The target was a YbjN domain-containing protein from Neisseriaceae.

Target sequence: MANNAESTKKAITLYLNKKSLKYKYDEEINCFVLGFSNRNKPDVNFKLTISIQEDGDFIQFFSILKLHSSCNKIQESLFNENLTKKLIKWTILQEEKTAICFVDIFIDEEEEISYRKIDRALKTIQSSINSLTNLFLFD

Starting nanobody, numbered sequentially along its chain: EVQLVESGGGLVQPGRSLTLSCAASGSIDSDDIMGWYRQAPGKQRELVAAIILVLIQYADSVKGRFTISRDNAKNSIYLQMNSLRPEDTALYYCARIDYDEGIEYYWGQGTQVTVSS

Predicted starting complex, target first:
Amino acid sequence: MANNAESTKKAITLYLNKKSLKYKYDEEINCFVLGFSNRNKPDVNFKLTISIQEDGDFIQFFSILKLHSSCNKIQESLFNENLTKKLIKWTILQEEKTAICFVDIFIDEEEEISYRKIDRALKTIQSSINSLTNLFLFD
Amino acid sequence: EVQLVESGGGLVQPGRSLTLSCAASGSIDSDDIMGWYRQAPGKQRELVAAIILVLIQYADSVKGRFTISRDNAKNSIYLQMNSLRPEDTALYYCARIDYDEGIEYYWGQGTQVTVSS
């Protein structure tokens, strides 16, 4: 089976460097970890992880956010986001007061993940979190 | 005061199953990555399975045979190993990974799994 792990890592690295995005890479589990902030809402800070899986053919972009205990209608808001936004999916772990959003991308053997796919995944997660900031606790 | 204690290793015949457990001292943040790693004699340590909340990653060599799970109430993770093969023989480590100030791994002492007829 063809192994896309290095080409996928290189494609994502090139994207992040070209966008001047700071990241850390963990060689042991093949993931990038990035921090984001919102210039218009300086309290909004979150981590985004890009996980390279299945020999580089499956790429999962995700963020994990702590929920505000006082927010009503958290489930309704995340359910509506799932219904109305493309690519992104949200789930909630109520016992841990935690929400997860993710974008999953699968590529064929010997296919290179495109800049546009990486760019859209990151922007989709960022936009969705920024539109829902009232649901979350930020540092 | 990060302590990870693995248990459940042993000697088993090929094709059999084992369940490994890892109990963590103190509270585990839900956004910390937990995982199982293994090291066979003369080889480098390798990822077996990692879990962050419900998001799971497996090494290709164990996919379909091994299942990682997490019980936050018990501060524990588990590795169900089915259809064991001799090449699964290794010292299995539980790990907690923290990215807040770099990449920090907190390791247990390991539990030996030996698959031999």
């Amino acid at each position: 089976m063809a192994n896309n792990a290095e080409s996928t890592k290189k494609a994502i690295t090139l994207y992040l460097n070209k966008k001047s995005l700071k990241y850390k890479y963990d060689e042991e589990i093949n993931c990038f970890v990035l921090g984001f902030s919102n210039r218009n809402k300086p309290d909004v800070n979150f981590k985004l992880t890009i996980s390279i899986q299945e020999d580089g053919d499956f790429i999962q972009f995700f963020s994990i956010l702590k929920l505000h205990s006082s927010c009503n209608k958290i489930q309704e808001s995340l359910f509506n986001e799932n219904l109305t936004k493309k690519l992104i999916k949200w789930t909630i772990l109520q016992e841990e007061k935690t929400a997860i959003c993710f974008v999953d991308i699968f590529i064929d053997e010997e296919e290179e993940i495109s800049y546009r796919k990486i760019d859209r995944a990151l922007k989709t997660i960022q936009s969705s979190i920024n539109s829902l900031t009232n649901l979350f606790l930020f540092d | 005061e990060v302590q990870l204690v693995e248990s459940g290793g042993g000697l088993v015949q090929p094709g059999r199953s084992l369940t490994l457990s890892c109990a963590a001292s103190g509270s585990i943040d839900s956004d910390d990555i937990m995982g199982w790693y293994r090291q066979a004699p003369g080889k480098q340590r390798e990822l077996v399975a990692a879990i962050i909340l419900v998001l799971i990653q497996y090494a290709d060599s164990v996919k379909g045979r091994f299942t990682i799970s997490r019980d936050n109430a018990k501060n524990s993770i588990y590795l169900q190993m089915n259809s064991l093969r001799p090449e699964d023989t290794a010292l299995y480590y539980c790990a907690r990974i923290d990215y807040d100030e770099g990449i920090e791994y907190y390791w247990g002492q390991g539990t030996q799994v030996t698959v031999s007829s």

All structures and binding outcomes described here were predicted computationally, not measured.

## Variant 1: Y99L and E101K

With the CDR3 replacements Y99L and E101K, predicted binding was weaker than for the starting nanobody, which remained the template. Binder Tyr99 had hydrogen-bonded to target Asp26 and, through its backbone, Lys24, while resting against Val33. Binder Glu101 had only grazed target Lys24. The variant could not be placed reliably, so loss of the tyrosine's ring and hydroxyl was only a possible cause.

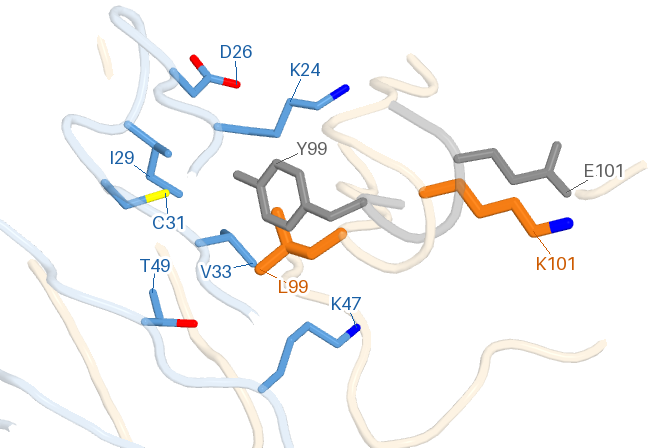
Y99L and E101K, with old side chains in gray, new ones in orange, and target residues including Lys24, Asp26 and Val33 in blue. Only one of the repeated predictions is pictured each time, with dashes for its possible hydrogen bonds; a bond that most other predictions lack is treated as absent in the text.

## Variant 2: L53Y and Y99I

The pairing of L53Y and Y99I came out behind in the prediction. Leu53 in CDR2 had lain against a largely hydrophobic patch formed by target Ile64, Leu93, Thr98 and Ile100. No dependable complex emerged, leaving it unclear whether the bulkier residue there or the removal of binder Tyr99 mattered more.

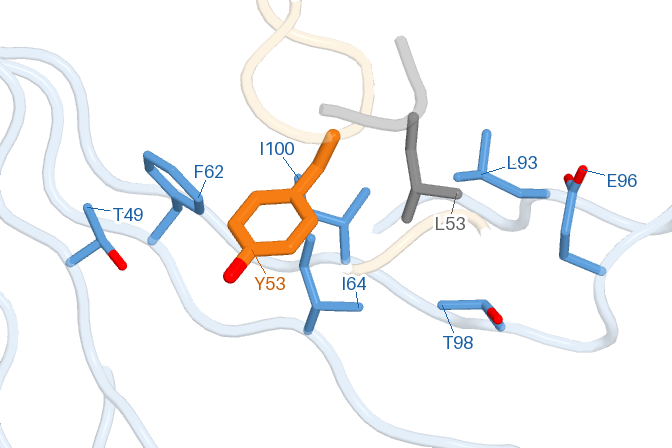
L53Y beside target Ile64, Leu93, Thr98 and Ile100.

## Variant 3: L53V and D100L

Together, L53V and D100L were predicted to be deleterious. Valine shortened the side chain facing the hydrophobic patch, and leucine could not sustain the salt bridge from binder Asp100 to target Lys47. The new binding geometry was too uncertain to interpret.

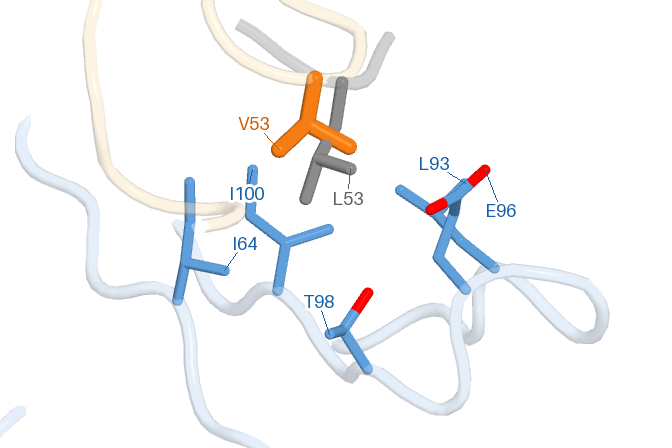
L53V among target Ile64, Leu93, Thr98 and Ile100.

## Variant 4: A50G and Y105K

A50G combined with Y105K weakened predicted binding. Ala50 in CDR2 had scarcely reached target Ile29, whereas Tyr105 in CDR3 had hydrogen-bonded to target Asp26 and leaned on Glu28. Lysine might seem suited to those acidic neighbours, but no credible arrangement was obtained to show where it went.

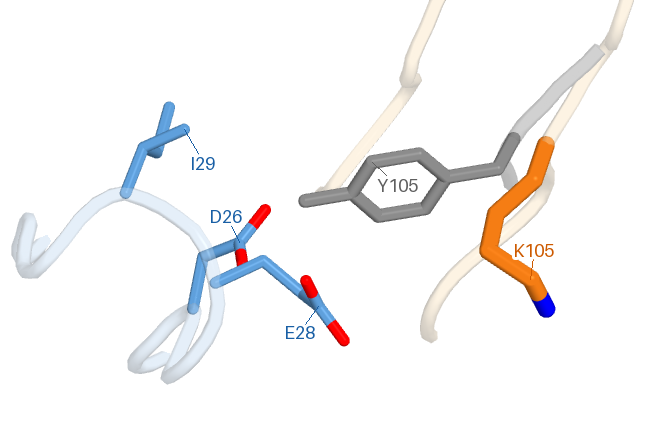
Y105K, superimposed on the template's pose, near target Asp26, Glu28 and Ile29.

## Variant 5: L53W and Y105F

The variant carrying L53W and Y105F fell behind the template in the prediction. Tryptophan added considerable bulk opposite the hydrophobic patch, and phenylalanine lacked a hydroxyl to offer target Asp26. Either could have contributed, but the nanobody's position was unresolved.

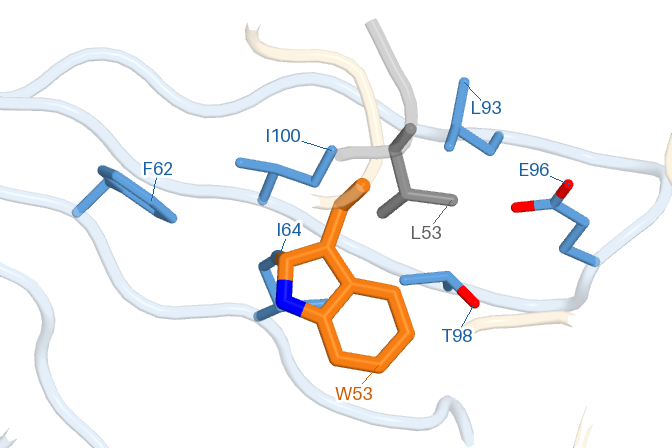
L53W with target Phe62, Ile64, Leu93 and Ile100.

## Variant 6: L53A and L55T

L53A and L55T made predicted binding far stronger, and this variant became the template. The nanobody shifted on the target. Its Ala53 met target Phe62 in place of the leucine's broader patch, and its Thr55 hydrogen-bonded to target Gln53 and Gln60, where Leu55 had contacted target Phe62 and Ile100.

Binder Val54 moved from target Leu93 to Ile100 and Phe102, while binder Asn72 lost its hydrogen bond to target Glu96. Smaller side chains may have let CDR2 settle more favorably on the target's strands, although neither replacement was tested alone.

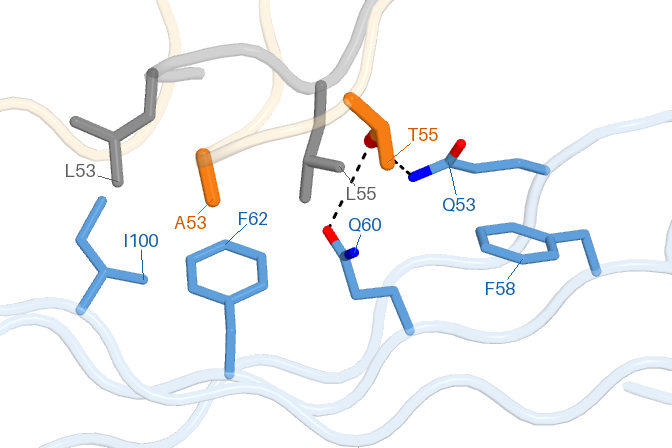
L53A and L55T, with the old binder superimposed on the new pose, near target Gln53, Gln60 and Phe62.

## Variant 7: I52V and T55L

I52V and the reversion T55L were predicted to be beneficial, and both were carried forward. Binder residue 52 kept its contact with target Phe62 and exchanged Ile29 for Ile64. The restored Leu55 gave up the threonine's hydrogen bonds to nestle against target Gln60, Phe62, Ile100 and Phe102, a mostly nonpolar setting suited to leucine. Binder Val54 returned to target Leu93, and binder Gln57 gained a hydrogen bond to target Ser51.

The threonine was therefore dispensable, which suggested that Ala53 was the lasting contribution of the preceding pair.

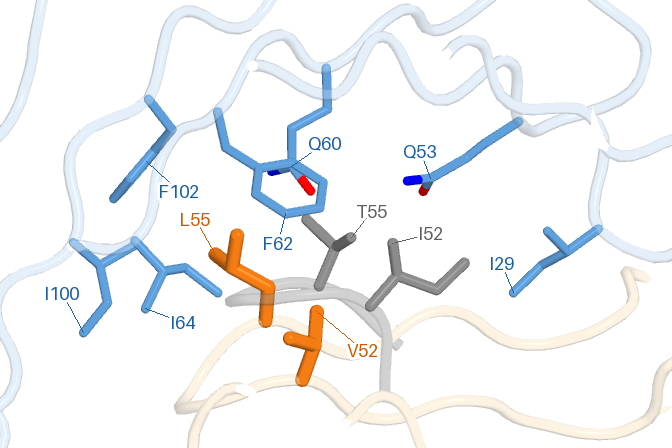
I52V and T55L against target Gln60, Phe62, Ile64, Ile100 and Phe102.

## Variant 8: L55Q and Y105R

L55Q with Y105R was predicted to be roughly neutral, and the template was retained. Binder Gln55 left the leucine's nonpolar surroundings for target Gln53. Arg105 replaced the tyrosine's hydrogen bond with salt bridges to target Asp26 and Glu28, while framework Arg45 lost its own bridge to that glutamate. Gains and losses may have cancelled.

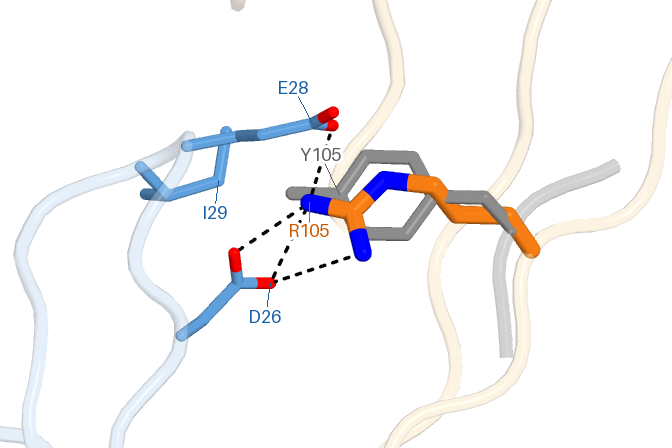
Y105R facing target Asp26, Glu28 and Ile29.

## Variant 9: S30Q

The single CDR1 replacement S30Q came out ahead in the prediction and entered the template. Serine had hydrogen-bonded to target Glu96 and Thr98, whereas the longer glutamine lay against both without those bonds. Nearby, binder Asp31 gained a salt bridge to target Lys47, and binder Ile33 reached target Ile29. The benefit may thus have come partly from the seating of the loop as a whole.

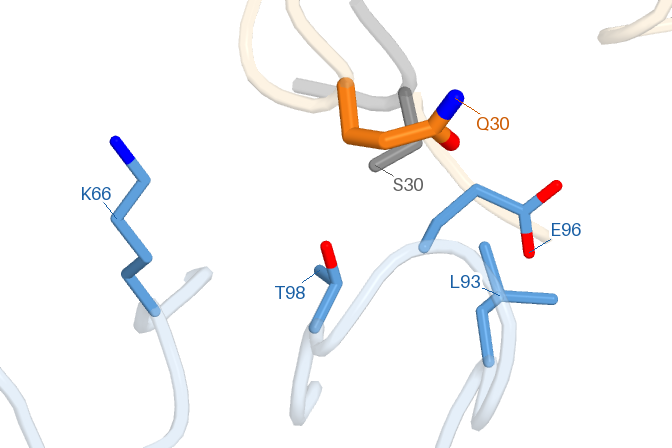
S30Q alongside target Glu96 and Thr98.

## Variant 10: D31S and I33L

Predicted binding was weaker after D31S and I33L. Binder Ser31 still touched target Ile64 but lacked the aspartate's salt bridge to target Lys47, while binder Leu33 preserved the contact with target Ile29. The lost charge pair was the more apparent explanation, despite a new one between binder Asp29 and target Lys66, but the replacements were not separated.

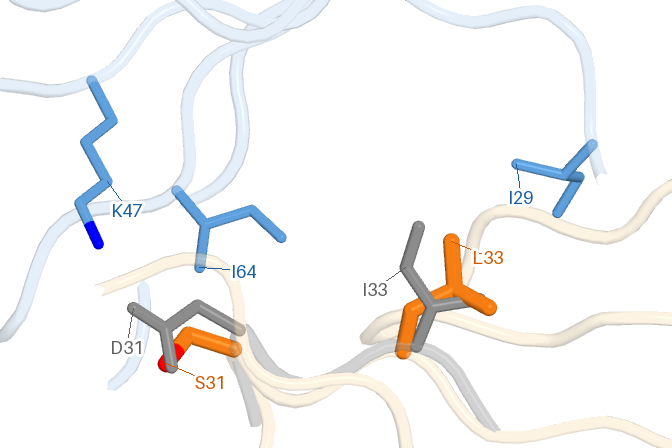
D31S and I33L with target Ile29, Lys47 and Ile64.

## Variant 11: Q30R and Y99N

Q30R and Y99N left the variant far behind in the prediction. In the template, Gln30 had rested on target Glu96 and Thr98, and Tyr99 had covered target Asp26, Cys31 and Val33. No trustworthy complex was produced, as with the earlier variants lacking Tyr99. This pattern suggested an anchoring role for the tyrosine, although another replacement always accompanied its removal.

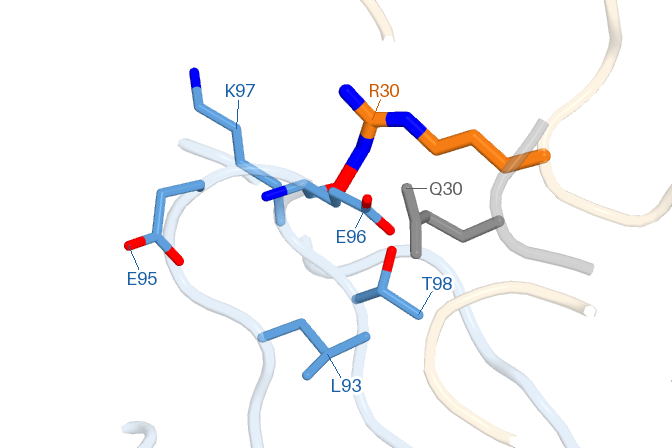
Q30R near target Glu95, Glu96, Lys97 and Thr98.

## Variant 12: A53L and Q57K

The combination of A53L and Q57K was predicted to be deleterious. Binder Ala53 had by then been touching target Ile100, and leucine regained its original, wider patch. Lys57 kept the hydrogen bond to target Ser51 and added others to the target backbone at Ile29 and Ile52. CDR1, however, lost its contacts with target Thr98, Lys47 and Ile29, so local gains in CDR2 may have come at the expense of the neighbouring loop.

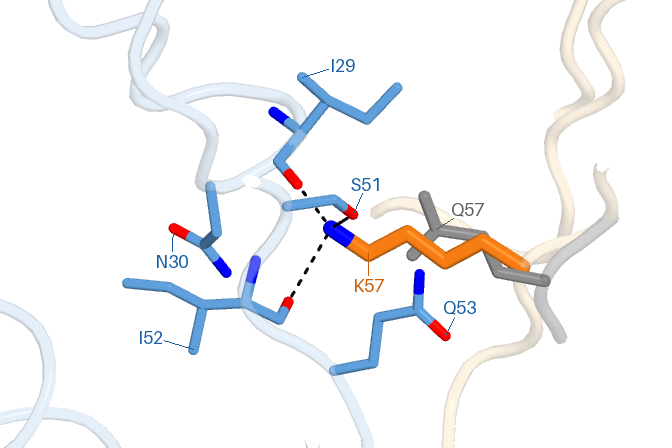
Q57K beside target Ile29, Ser51, Ile52 and Gln53.

## Variant 13: Q30F and G102Q

Introducing Q30F and G102Q gave weaker predicted binding. Binder Phe30 retained contact with target Thr98 but left Glu96 for Ile64, Leu65 and Lys66. Like the glycine before it, Gln102 only skimmed target Lys24, yet backbone hydrogen bonding to that lysine passed from binder Tyr99 to Asp100 and Glu101. The cost could have arisen in either loop.

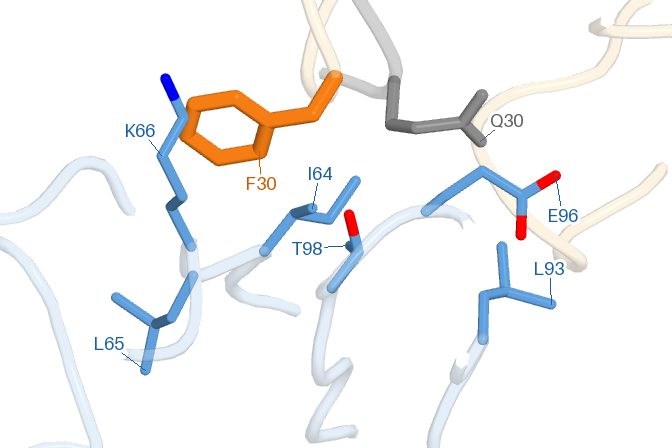
Q30F with target Ile64, Leu65, Lys66, Glu96 and Thr98.

## Variant 14: I97T and G102E

I97T and G102E, both in CDR3, came out behind in the prediction. Contact was marginal before and after, with binder residue 97 near target Asp26 and residue 102 near target Lys24. Binder Tyr99 again ceded its backbone hydrogen bond, here to Glu101. Since both variants lacking Gly102 showed such a shift, glycine's flexibility may have helped to shape the loop.

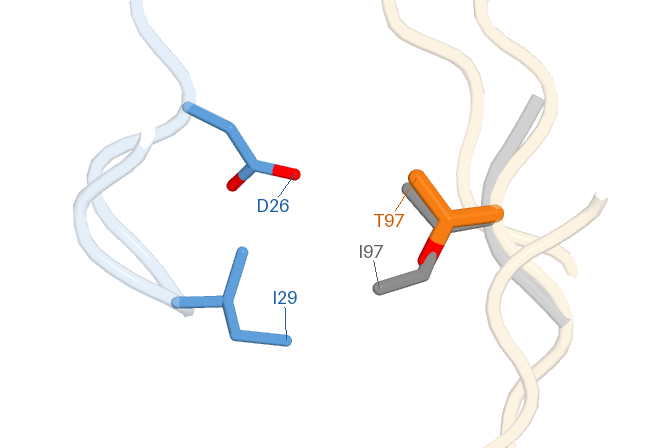
I97T near target Asp26 and Ile29.

## Variant 15: D100F

D100F alone made predicted binding far weaker. In this template, binder Asp100 had no salt bridge to target Lys47 and merely brushed Lys24, as did the phenylalanine. Binder Leu55 lost contact with target Phe102, but the contacts did not explain so large an effect.

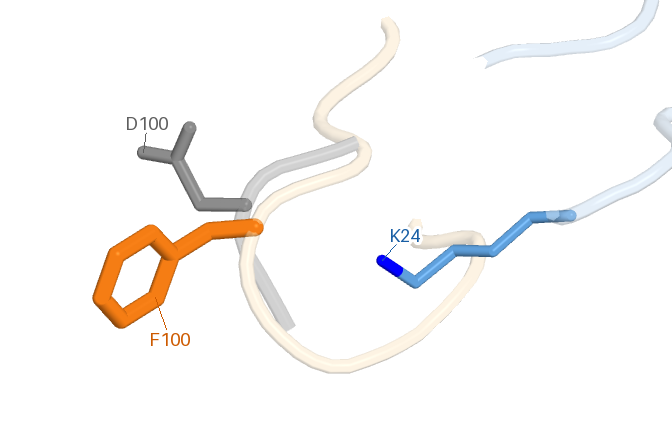
D100F next to target Lys24.

## Variant 16: Q30L

Q30L left predicted binding essentially unchanged and was not adopted. Leucine lay against target Glu96 and Thr98 as glutamine had, and binder Ala53 gained contact with target Ile64. Size and shape therefore appeared to matter more at position 30 than the amide group.

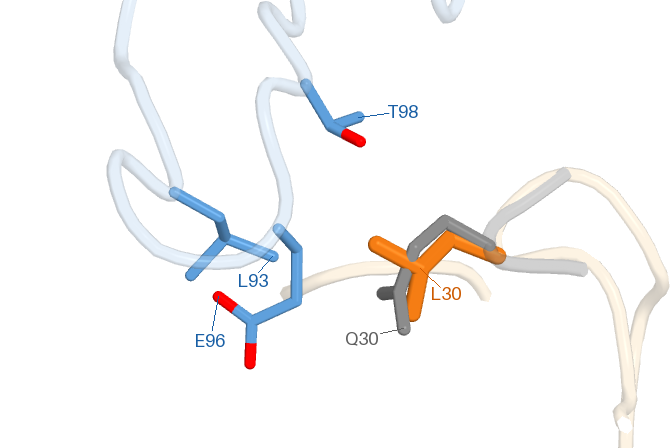
Q30L beside target Leu93, Glu96 and Thr98.

## The resulting design

The best design was variant 9, which differed from the starting nanobody by S30Q, I52V and L53A. Its predicted binding was far stronger, and its interface was modelled with confidence.

Final sequence: EVQLVESGGGLVQPGRSLTLSCAASGSIDQDDIMGWYRQAPGKQRELVAAIVAVLIQYADSVKGRFTISRDNAKNSIYLQMNSLRPEDTALYYCARIDYDEGIEYYWGQGTQVTVSS

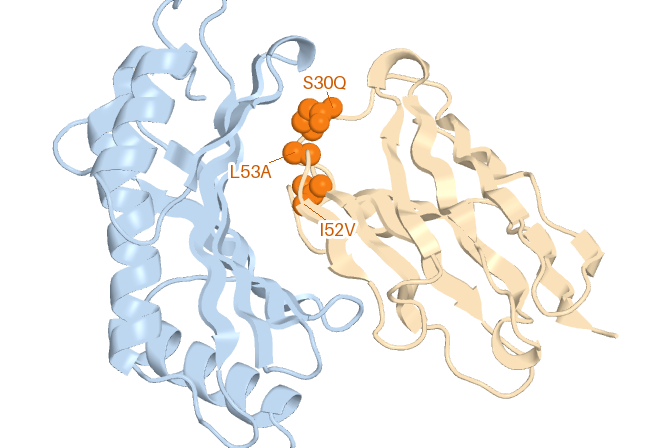
The final complex, with the target in pale blue, the binder in pale orange and side chains differing from the start as orange spheres.

The predictions favored a compact, nonpolar CDR2 against target Phe62, Ile64, Leu93, Ile100 and Phe102, supplied by binder Val52, Ala53, Val54 and Leu55. Polar residues at position 55 were tolerated in some combinations. At the edge of this surface, binder Gln57 hydrogen-bonded to target Ser51, and framework Arg45 and Lys63 paired with target Glu28 and Glu54.

In CDR1, they favored a medium-sized glutamine or leucine at position 30 and an aspartate at 31 facing target Lys47. In CDR3, Tyr99 and Tyr105 provided aromatic surfaces and hydrogen bonds around target Asp26, although arginine at 105 was accommodated in one pair.

The clearest replacement to avoid was phenylalanine for binder Asp100. Evidence from paired replacements also argued against removing Tyr99, Asp31 or Gly102, or placing large side chains at binder positions 30 and 53. Overall, the predictions favored keeping all three loops seated together over adding contacts at any one position.